The binder, a nanobody, covers a patch of a cupin type-2 domain-containing protein made of several β-strands and the loops beside them. The strands offer methionine, leucine, valine, isoleucine and histidine side chains, with lysines and a glutamate nearby. All structures and binding outcomes here come from computation, and nothing has been measured.

Target sequence: MAIPHVTPGQAIDIRPSADDPDGARTVALFKSRDLEVMRLVLTAGKALPPHKVAHEITIQCISGALAVTTDAGRHQLQAGQLLYLDREAVHDVLALEDAMALVTVVLP

Starting nanobody, numbered sequentially rather than by an antibody scheme: DVQLVESGGGLVQPGGSLRLSCAASGRTISTDAMGWFRQAPGKAREFVVAISDQGLTIDAVSLEGRFTISRDNAKNTVYLQINSLRPEDTAVYYCASRRSGASYGALNPDKYDYWGQGTLVTVSS

Predicted starting complex, target first:
């Protein structure tokens, strides 16, 4: 399904719905003119291999723990911590335990 | 039925360029994220590049920027421009679509809903 456009000022639930079989899905939550916000879900040991995104992103750990390796080193994110990455920043993501993150992406 | 049909593969010489096309039918891909993957003989299918429904691109670092994805929603088609071809680029190249539209986090093949049959690119010395 297409990414829903959210009405400004309306709250959305980032938790999996009751109809989601395990809530383990990485899904887009909404997009606006300038932002796309998604839930990233990785089970322990799963990873996103090294990549880069054309625009700025933030990765906010909501539950569990993630490691993000950049050119500046390896950064461990626990619940409540947020990492900002500039456009074209090379990184990977590794789930150190079952993890959920909120990822915000600047749109072109 | 949803179909993705890749075309444009073939035999090319090192240093050359090639443009692959992926024509979709059975659904409008304008709200999909689209990705290109490749599979060399004896290797796992690997991520090449992806583009979101809004034009955000994500590139595999190992490919050194030689691969550029673009989309033409009016033609329901996605393209892969491959420059500075090397023998290690020899592979079957696959187009894939993800109905979510989001490209971040969709670097693994299991995140994609529809796949093409692939087009062979051979780079010979």
């Amino acid at each position: 399904m297409a990414i829903p456009h959210v009405t400004p000022g309306q709250a959305i639930d980032i938790r999996p719905s009751a109809d989601d079989p395990d809530g383990a899905r990485t899904v887009a939550l909404f997009k606006s003119r300038d932002l796309e916000v998604m839930r990233l879900v990785l089970t322990a040991g799963k990873a996103l291999p090294p990549h880069k995104v054309a625009h700025e992103i933030t990765i906010q750990c909501i539950s569990g723990a993630l490691a993000v390796t950049t050119d500046a080193g390896r950064h461990q994110l626990q619940a409540g911590q947020l990492l900002y990455l500039d456009r074209e920043a090379v990184h990977d993501v590794l789930a150190l335990e079952d993890a959920m993150a909120l990822v915000t992406v600047v749109l072109p | 039925d949803v179909q993705l049909v890749e075309s444009g593969g073939g035999l090319v010489q090192p240093g050359g360029s090639l443009r692959l096309s992926c024509a979709a039918s059975g659904r409008t891909i304008s709200t999909d994220a689209m990705g290109w993957f490749r599979q060399a003989p004896g290797k796992a299918r690997e991520f090449v590049v992806a583009i979101s429904d809004q034009g955000l691109t994500i590139d595999a670092v190992s490919l050194e920027g030689r691969f550029t994805i673009s989309r033409d929603n009016a033609k329901n088609t996605v393209y892969l421009q491959i420059n500075s071809l090397r023998p290690e680029d020899t592979a079957v190249y696959y187009c894939a679509s993800r109905r979510s539209g989001a490209s971040y986090g969709a670097l693994n093949p299991d995140k994609y809903d529809y796949w093409g049959q692939g087009t062979l690119v051979t780079v010979s010395s």

At the start, binder CDR2 runs along target Lys52 to Ala54, pairing backbone to backbone, while its Asp53 forms a salt bridge with target Lys31. Framework Val61 rests on target Pro50, His51 and Val90, and CDR3 lies against the strands. Each variant is built on the current lead, the best design so far, and compared with it.

## Variant 1: Y104A

As a result of Y104A, predicted affinity falls sharply. Binder Tyr104, in CDR3, nestles among target Met38, Leu48, His51, Val53, Ile57 and Val103 and hydrogen-bonds to His91. The alanine variant has no reliable pose, probably because a methyl group leaves this largely hydrophobic pocket empty.

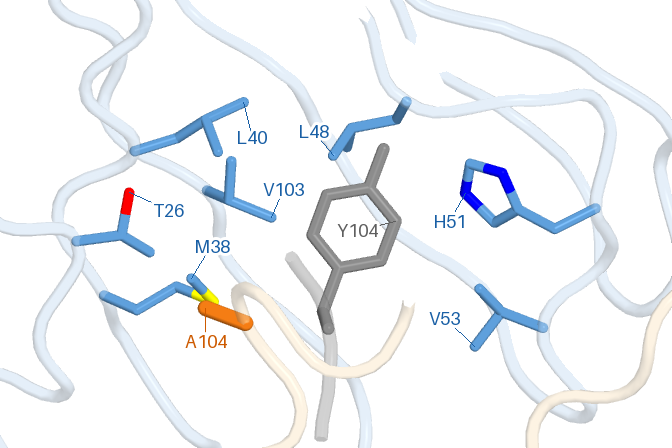
Y104A laid onto the earlier pose near target Met38, Leu48 and His51, with the old side chain gray, the new one orange and target residues blue. Dashes in these pictures mark polar contacts in a single prediction; the text counts only contacts that most of the models share.

## Variant 2: L107S

Carrying L107S, the binder is predicted to bind less well than the current lead. Its CDR3 Leu107 lies against target Pro49 and His51. With serine the binding mode is uncertain, but a small polar group seems a poor substitute for leucine against those rings.

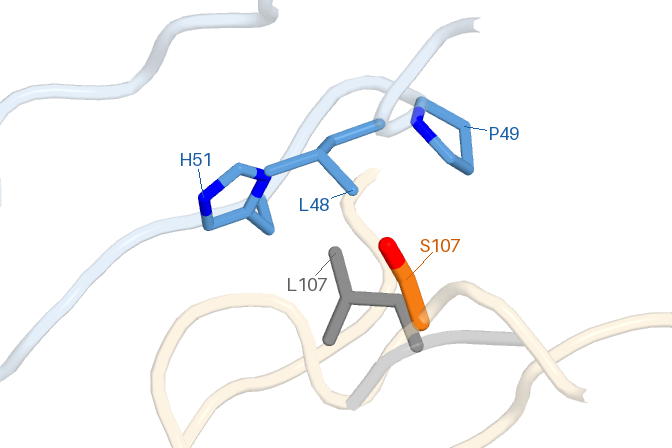
L107S beside target Leu48, Pro49 and His51.

## Variant 3: A102K

Modelling A102K suggests much poorer binding. Binder Ala102, in CDR3, only grazes target Ala28 and Glu36. Lysine could in principle pair with the glutamate, yet no dependable pose emerges, so there may be no room for a long side chain.

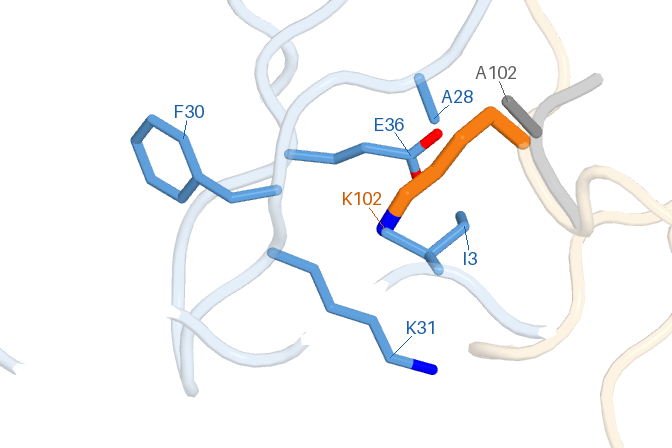
A102K laid onto the earlier pose near target Ala28, Lys31 and Glu36.

## Variant 4: L56I

L56I weakens predicted affinity. Binder Leu56, in CDR2, fits against target Val53, His55 and Val105, and the isoleucine variant cannot be placed with confidence. The two residues are similarly hydrophobic, so the likely difficulty is shape, as isoleucine branches closer to the backbone.

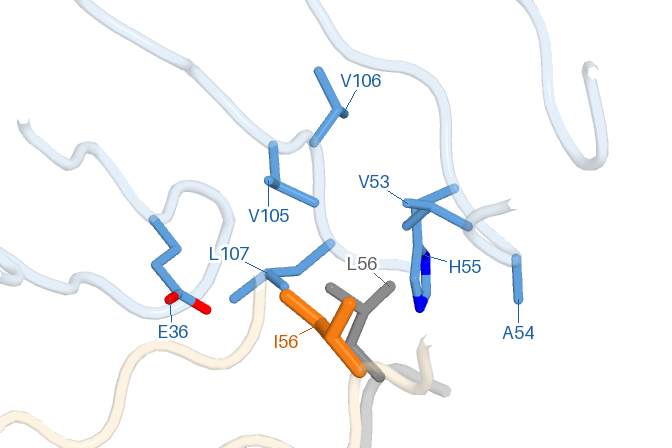
L56I among target Val53, His55 and Val105.

## Variant 5: Q54N

With Q54N, computed affinity holds. Binder Gln54, in CDR2, leans on target Leu107, and asparagine does the same. A shorter amide apparently serves as well, and the starting design remains the current lead.

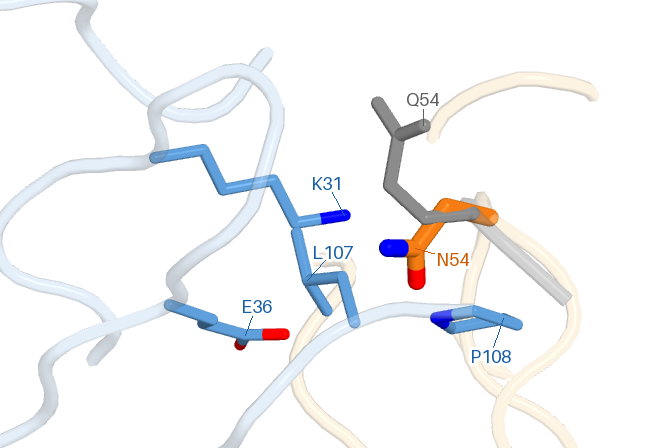
Q54N near target Lys31, Glu36 and Leu107.

## Variant 6: S52N

Carrying S52N, the binder improves in predicted binding. Its CDR2 Ser52 has no consistent contact with the target, whereas asparagine just reaches target Glu36 and Leu107. Binder Leu56 also gains packing against target Pro108. The direct contacts are faint, so the benefit may come from how the loop settles. This variant becomes the current lead.

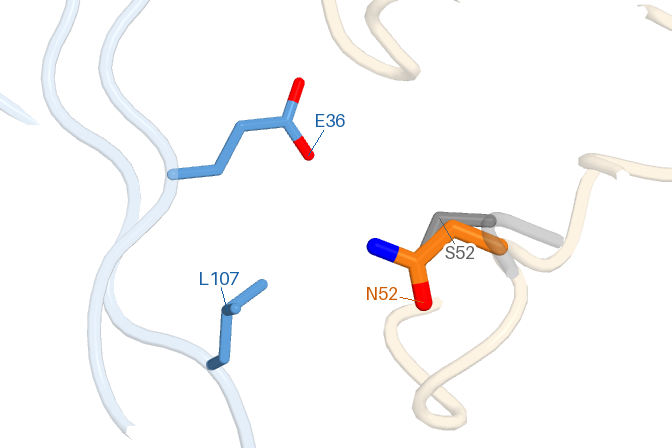
S52N with target Glu36 and Leu107.

## Variant 7: G55M

Modelling G55M suggests essentially unchanged binding. Glycine and methionine at this CDR2 position both merely brush target Pro108, so the added bulk seems to find little to hold. Binder Leu56 picks up target Leu107 without evident benefit, and the mutation is not kept.

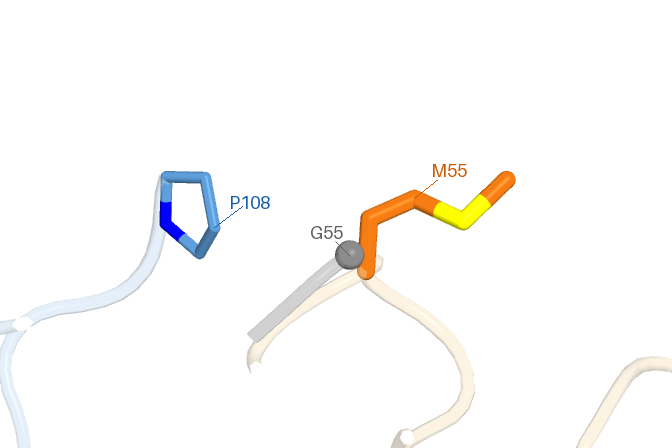
G55M beside target Pro108.

## Variant 8: Y104L

Y104L greatly weakens predicted affinity. In the current lead, binder Tyr104 fills its pocket and hydrogen-bonds to both target His51 and His91. Leucine, like alanine, yields no trustworthy pose. Hydrophobicity alone appears insufficient, though these variants do not separate the value of the ring from that of its hydroxyl.

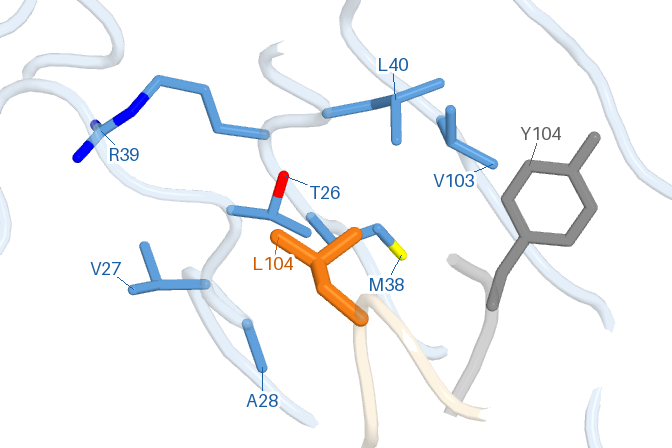
Y104L laid onto the earlier pose near target Met38, Leu40 and Val103.

## Variant 9: S103A

After S103A, predicted affinity stays about level. Binder Ser103, in CDR3, hydrogen-bonds to target Glu36 through both backbone and side chain. Alanine hardly reaches it, and binder Ala102 loses its packing on target Met38. Those hydrogen bonds may be worth little more than the ones water would supply. The current lead keeps serine.

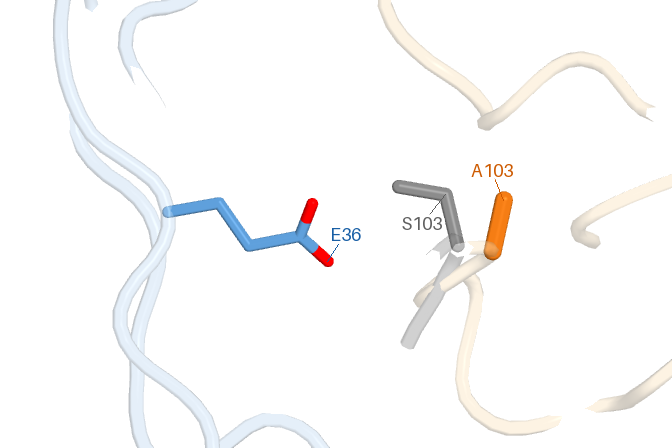
S103A next to target Glu36.

## Variant 10: L107R

Carrying L107R, the binder is severely impaired in predicted binding. Its Leu107 now rests on target Leu48, Pro49 and His51, while the arginine variant has no well-defined pose. A long, charged side chain presumably suits this mostly nonpolar ledge even less than serine does.

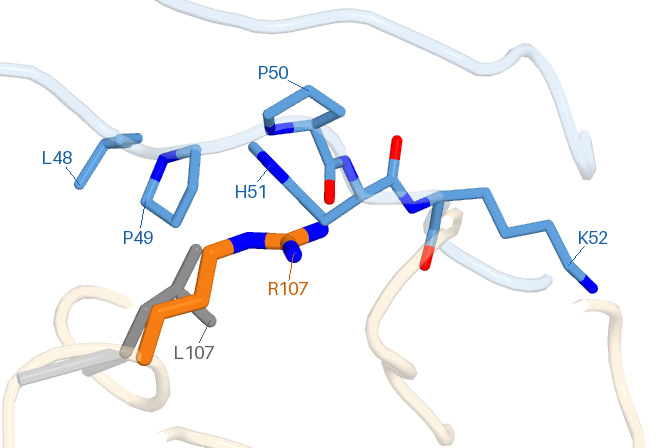
L107R laid onto the earlier pose along target Leu48 to Lys52.

## Variant 11: G55S

Modelling G55S suggests little change in binding. Serine at binder position 55 skims target Pro108 just as glycine does. Together with methionine, this implies that the loop does not depend on glycine's flexibility here. The current lead stands.

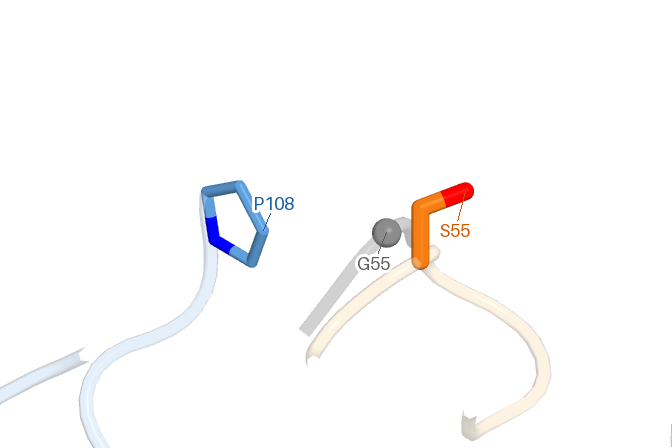
G55S beside target Pro108.

## Variant 12: Q54F

Q54F lowers predicted affinity. Phenylalanine keeps binder Gln54's contact with target Leu107 and adds packing on Lys31, so lost contact is not the explanation. This partly charged edge of the site may prefer an amide, as in glutamine or asparagine, to an aromatic ring.

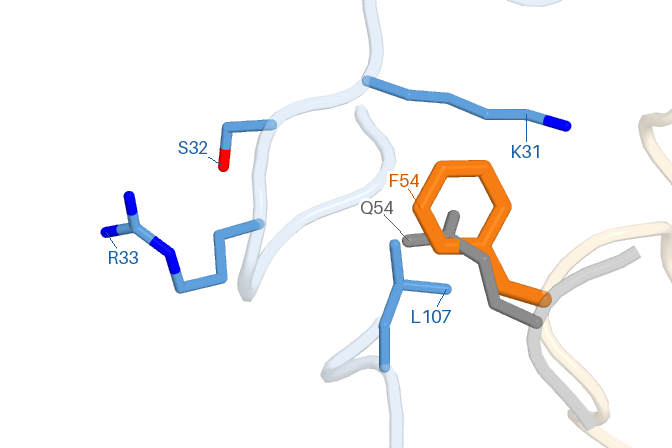
Q54F near target Lys31, Arg33 and Leu107.

## Variant 13: L107H

As a result of L107H, computed affinity decreases. Histidine keeps binder Leu107's contacts with target Leu48, Pro49 and His51 and adds a hydrogen bond to His51, while binder Tyr104 gains target Leu40. The contacts alone do not account for the drop. Serine, arginine and histidine are all more polar than leucine, however, which suggests that this ledge favors a nonpolar partner.

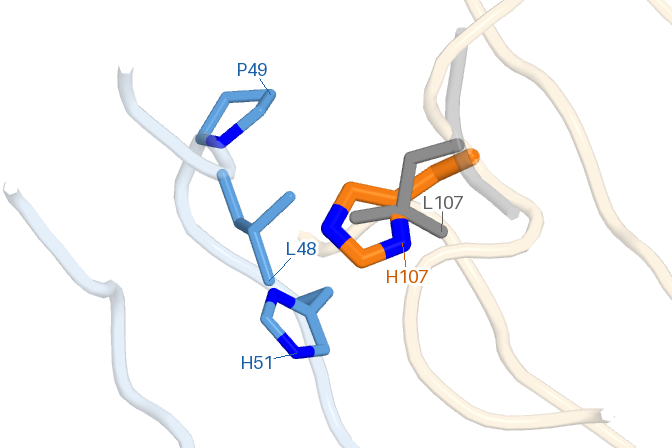
L107H against target Leu48, Pro49 and His51.

## Variant 14: S100N

Carrying S100N, the binder is predicted to match the current lead. Its CDR3 Ser100 hydrogen-bonds to the backbone of target Met1 and touches Ala2 and Ile3. Asparagine keeps the packing but drops the bond, which probably adds little at a potentially mobile chain end. Serine is retained.

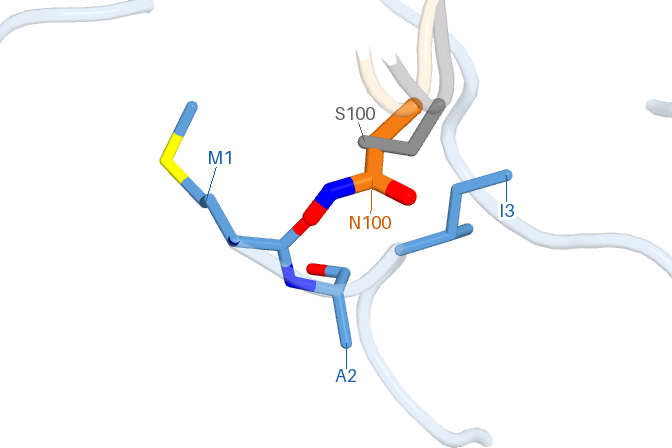
S100N by target Met1, Ala2 and Ile3.

## Variant 15: A106N

Modelling A106N suggests better binding. Neither alanine nor asparagine makes lasting contact with the target from this CDR3 position, and binder Ala102 even loses its packing on target Ala28. The contacts do not explain the gain, though an effect on loop conformation is possible. The current lead now carries S52N and A106N.

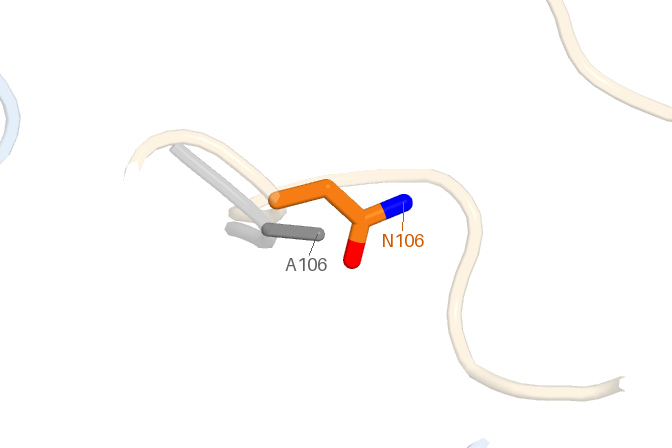
A106N, with no target residue close enough to be drawn.

## Variant 16: Q54G

Q54G weakens predicted affinity by a wide margin. In the current lead, binder Gln54 lightly touches target Lys31, Ser32, Arg33, Leu107 and Pro108, and glycine keeps only a faint contact with Pro108. These light contacts may add up, or glycine may loosen CDR2. Either reading fits asparagine being tolerated and phenylalanine costing less than glycine.

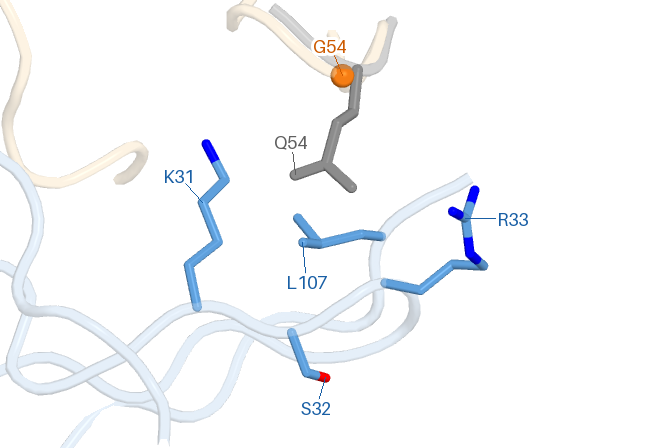
Q54G near target Lys31, Ser32, Arg33 and Leu107.

## Variant 17: A102W

With A102W, predicted affinity drops steeply. Binder Ala102 here sits against target Val27 and Met38, whereas tryptophan only skirts Ile3, Lys31 and Glu36. Hydrogen bonds are also lost between binder Ser103 and target Glu36, and between the backbones of binder Val61 and target Pro50. As with lysine, the side chain seems too large, and here it appears to shift the binder.

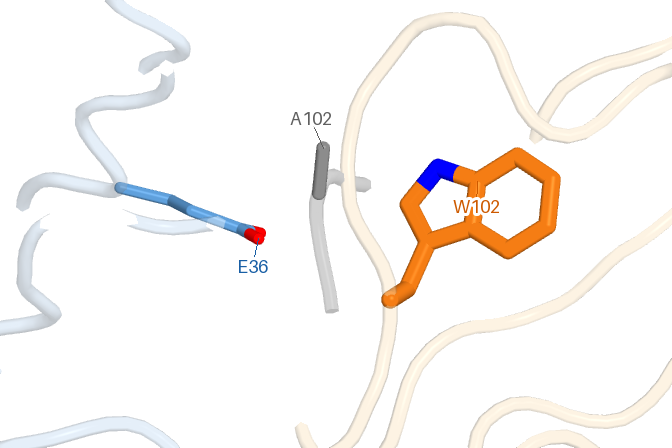
A102W near target Glu36, with the old binder laid onto the new pose.

## Variant 18: D59T

Carrying D59T, the binder is about unchanged in computed binding. Its CDR2 Asp59 meets target Lys52 through backbone pairing, packing and a salt bridge, but also lies near the like-charged target Glu88. Threonine keeps the pairing and packing and gives up both charge interactions, which may roughly cancel. Aspartate stays.

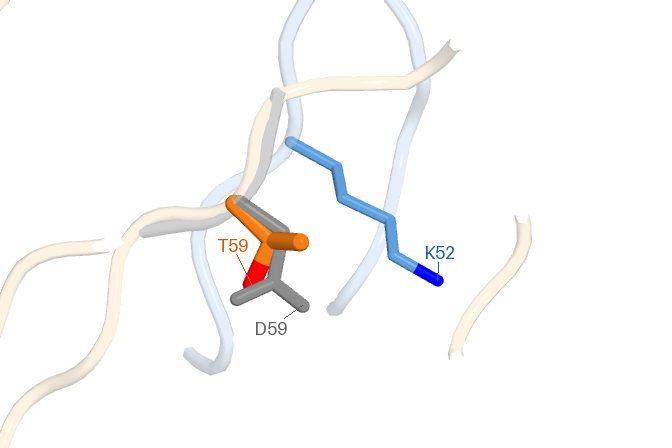
D59T alongside target Lys52.

## Variant 19: G105L

Modelling G105L suggests stronger binding. Binder Gly105, in CDR3, scarcely touches target Leu48, while leucine packs against Thr26, Met38 and Leu48, apparently filling vacant hydrophobic surface beside binder Tyr104. Binder Leu56 gains target Leu107, and binder Ala102 regains target Ala28. These gains seem to outweigh losing binder Asp59's salt bridge to target Lys52 and binder Val61's backbone bond to target Pro50. The mutation is kept.

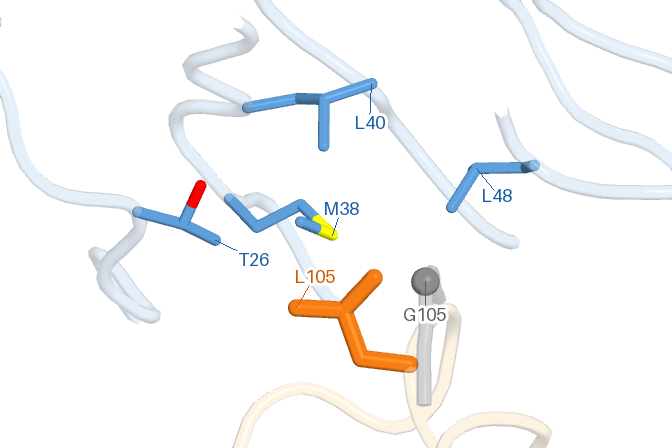
G105L among target Thr26, Met38, Leu40 and Leu48.

## What this target wants

The best design combines S52N, A106N and G105L. It is predicted to bind far better than the starting nanobody, and its interface is modelled with confidence.

Final sequence: DVQLVESGGGLVQPGGSLRLSCAASGRTISTDAMGWFRQAPGKAREFVVAINDQGLTIDAVSLEGRFTISRDNAKNTVYLQINSLRPEDTAVYYCASRRSGASYLNLNPDKYDYWGQGTLVTVSS

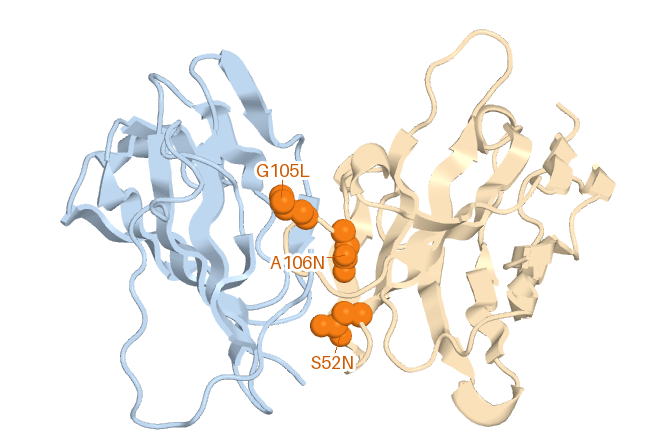
The final complex, with the target pale blue, the binder pale orange and side chains that differ from the start as orange spheres.

The predictions favor a hydrophobic CDR3 core. Binder Tyr104 fills the pocket around target Met38, Leu48, Val53, Ile57 and Val103 and hydrogen-bonds to His51 and His91. Binder Leu105 extends that packing, binder Leu107 covers target Pro49 and His51, and a small alanine at binder position 102 fits against target Ala28 and Met38.

In CDR2, they favor leucine at 56, against target Val53, His55 and Val105, and an amide side chain at 54. Backbone pairing with target Lys52 and Ala54 persists in the final model, as does binder Asp53's salt bridge to target Lys31. Asparagine is preferred at binder positions 52 and 106, for reasons that remain uncertain, while 55, 59, 100 and 103 tolerate the substitutions tried.

On the binder, the predictions argue against shrinking Tyr104, enlarging Ala102, putting polar or charged residues at 107, isoleucine at 56, and glycine or phenylalanine at 54. Overall, they reward a close hydrophobic fit more consistently than an individual hydrogen bond or salt bridge.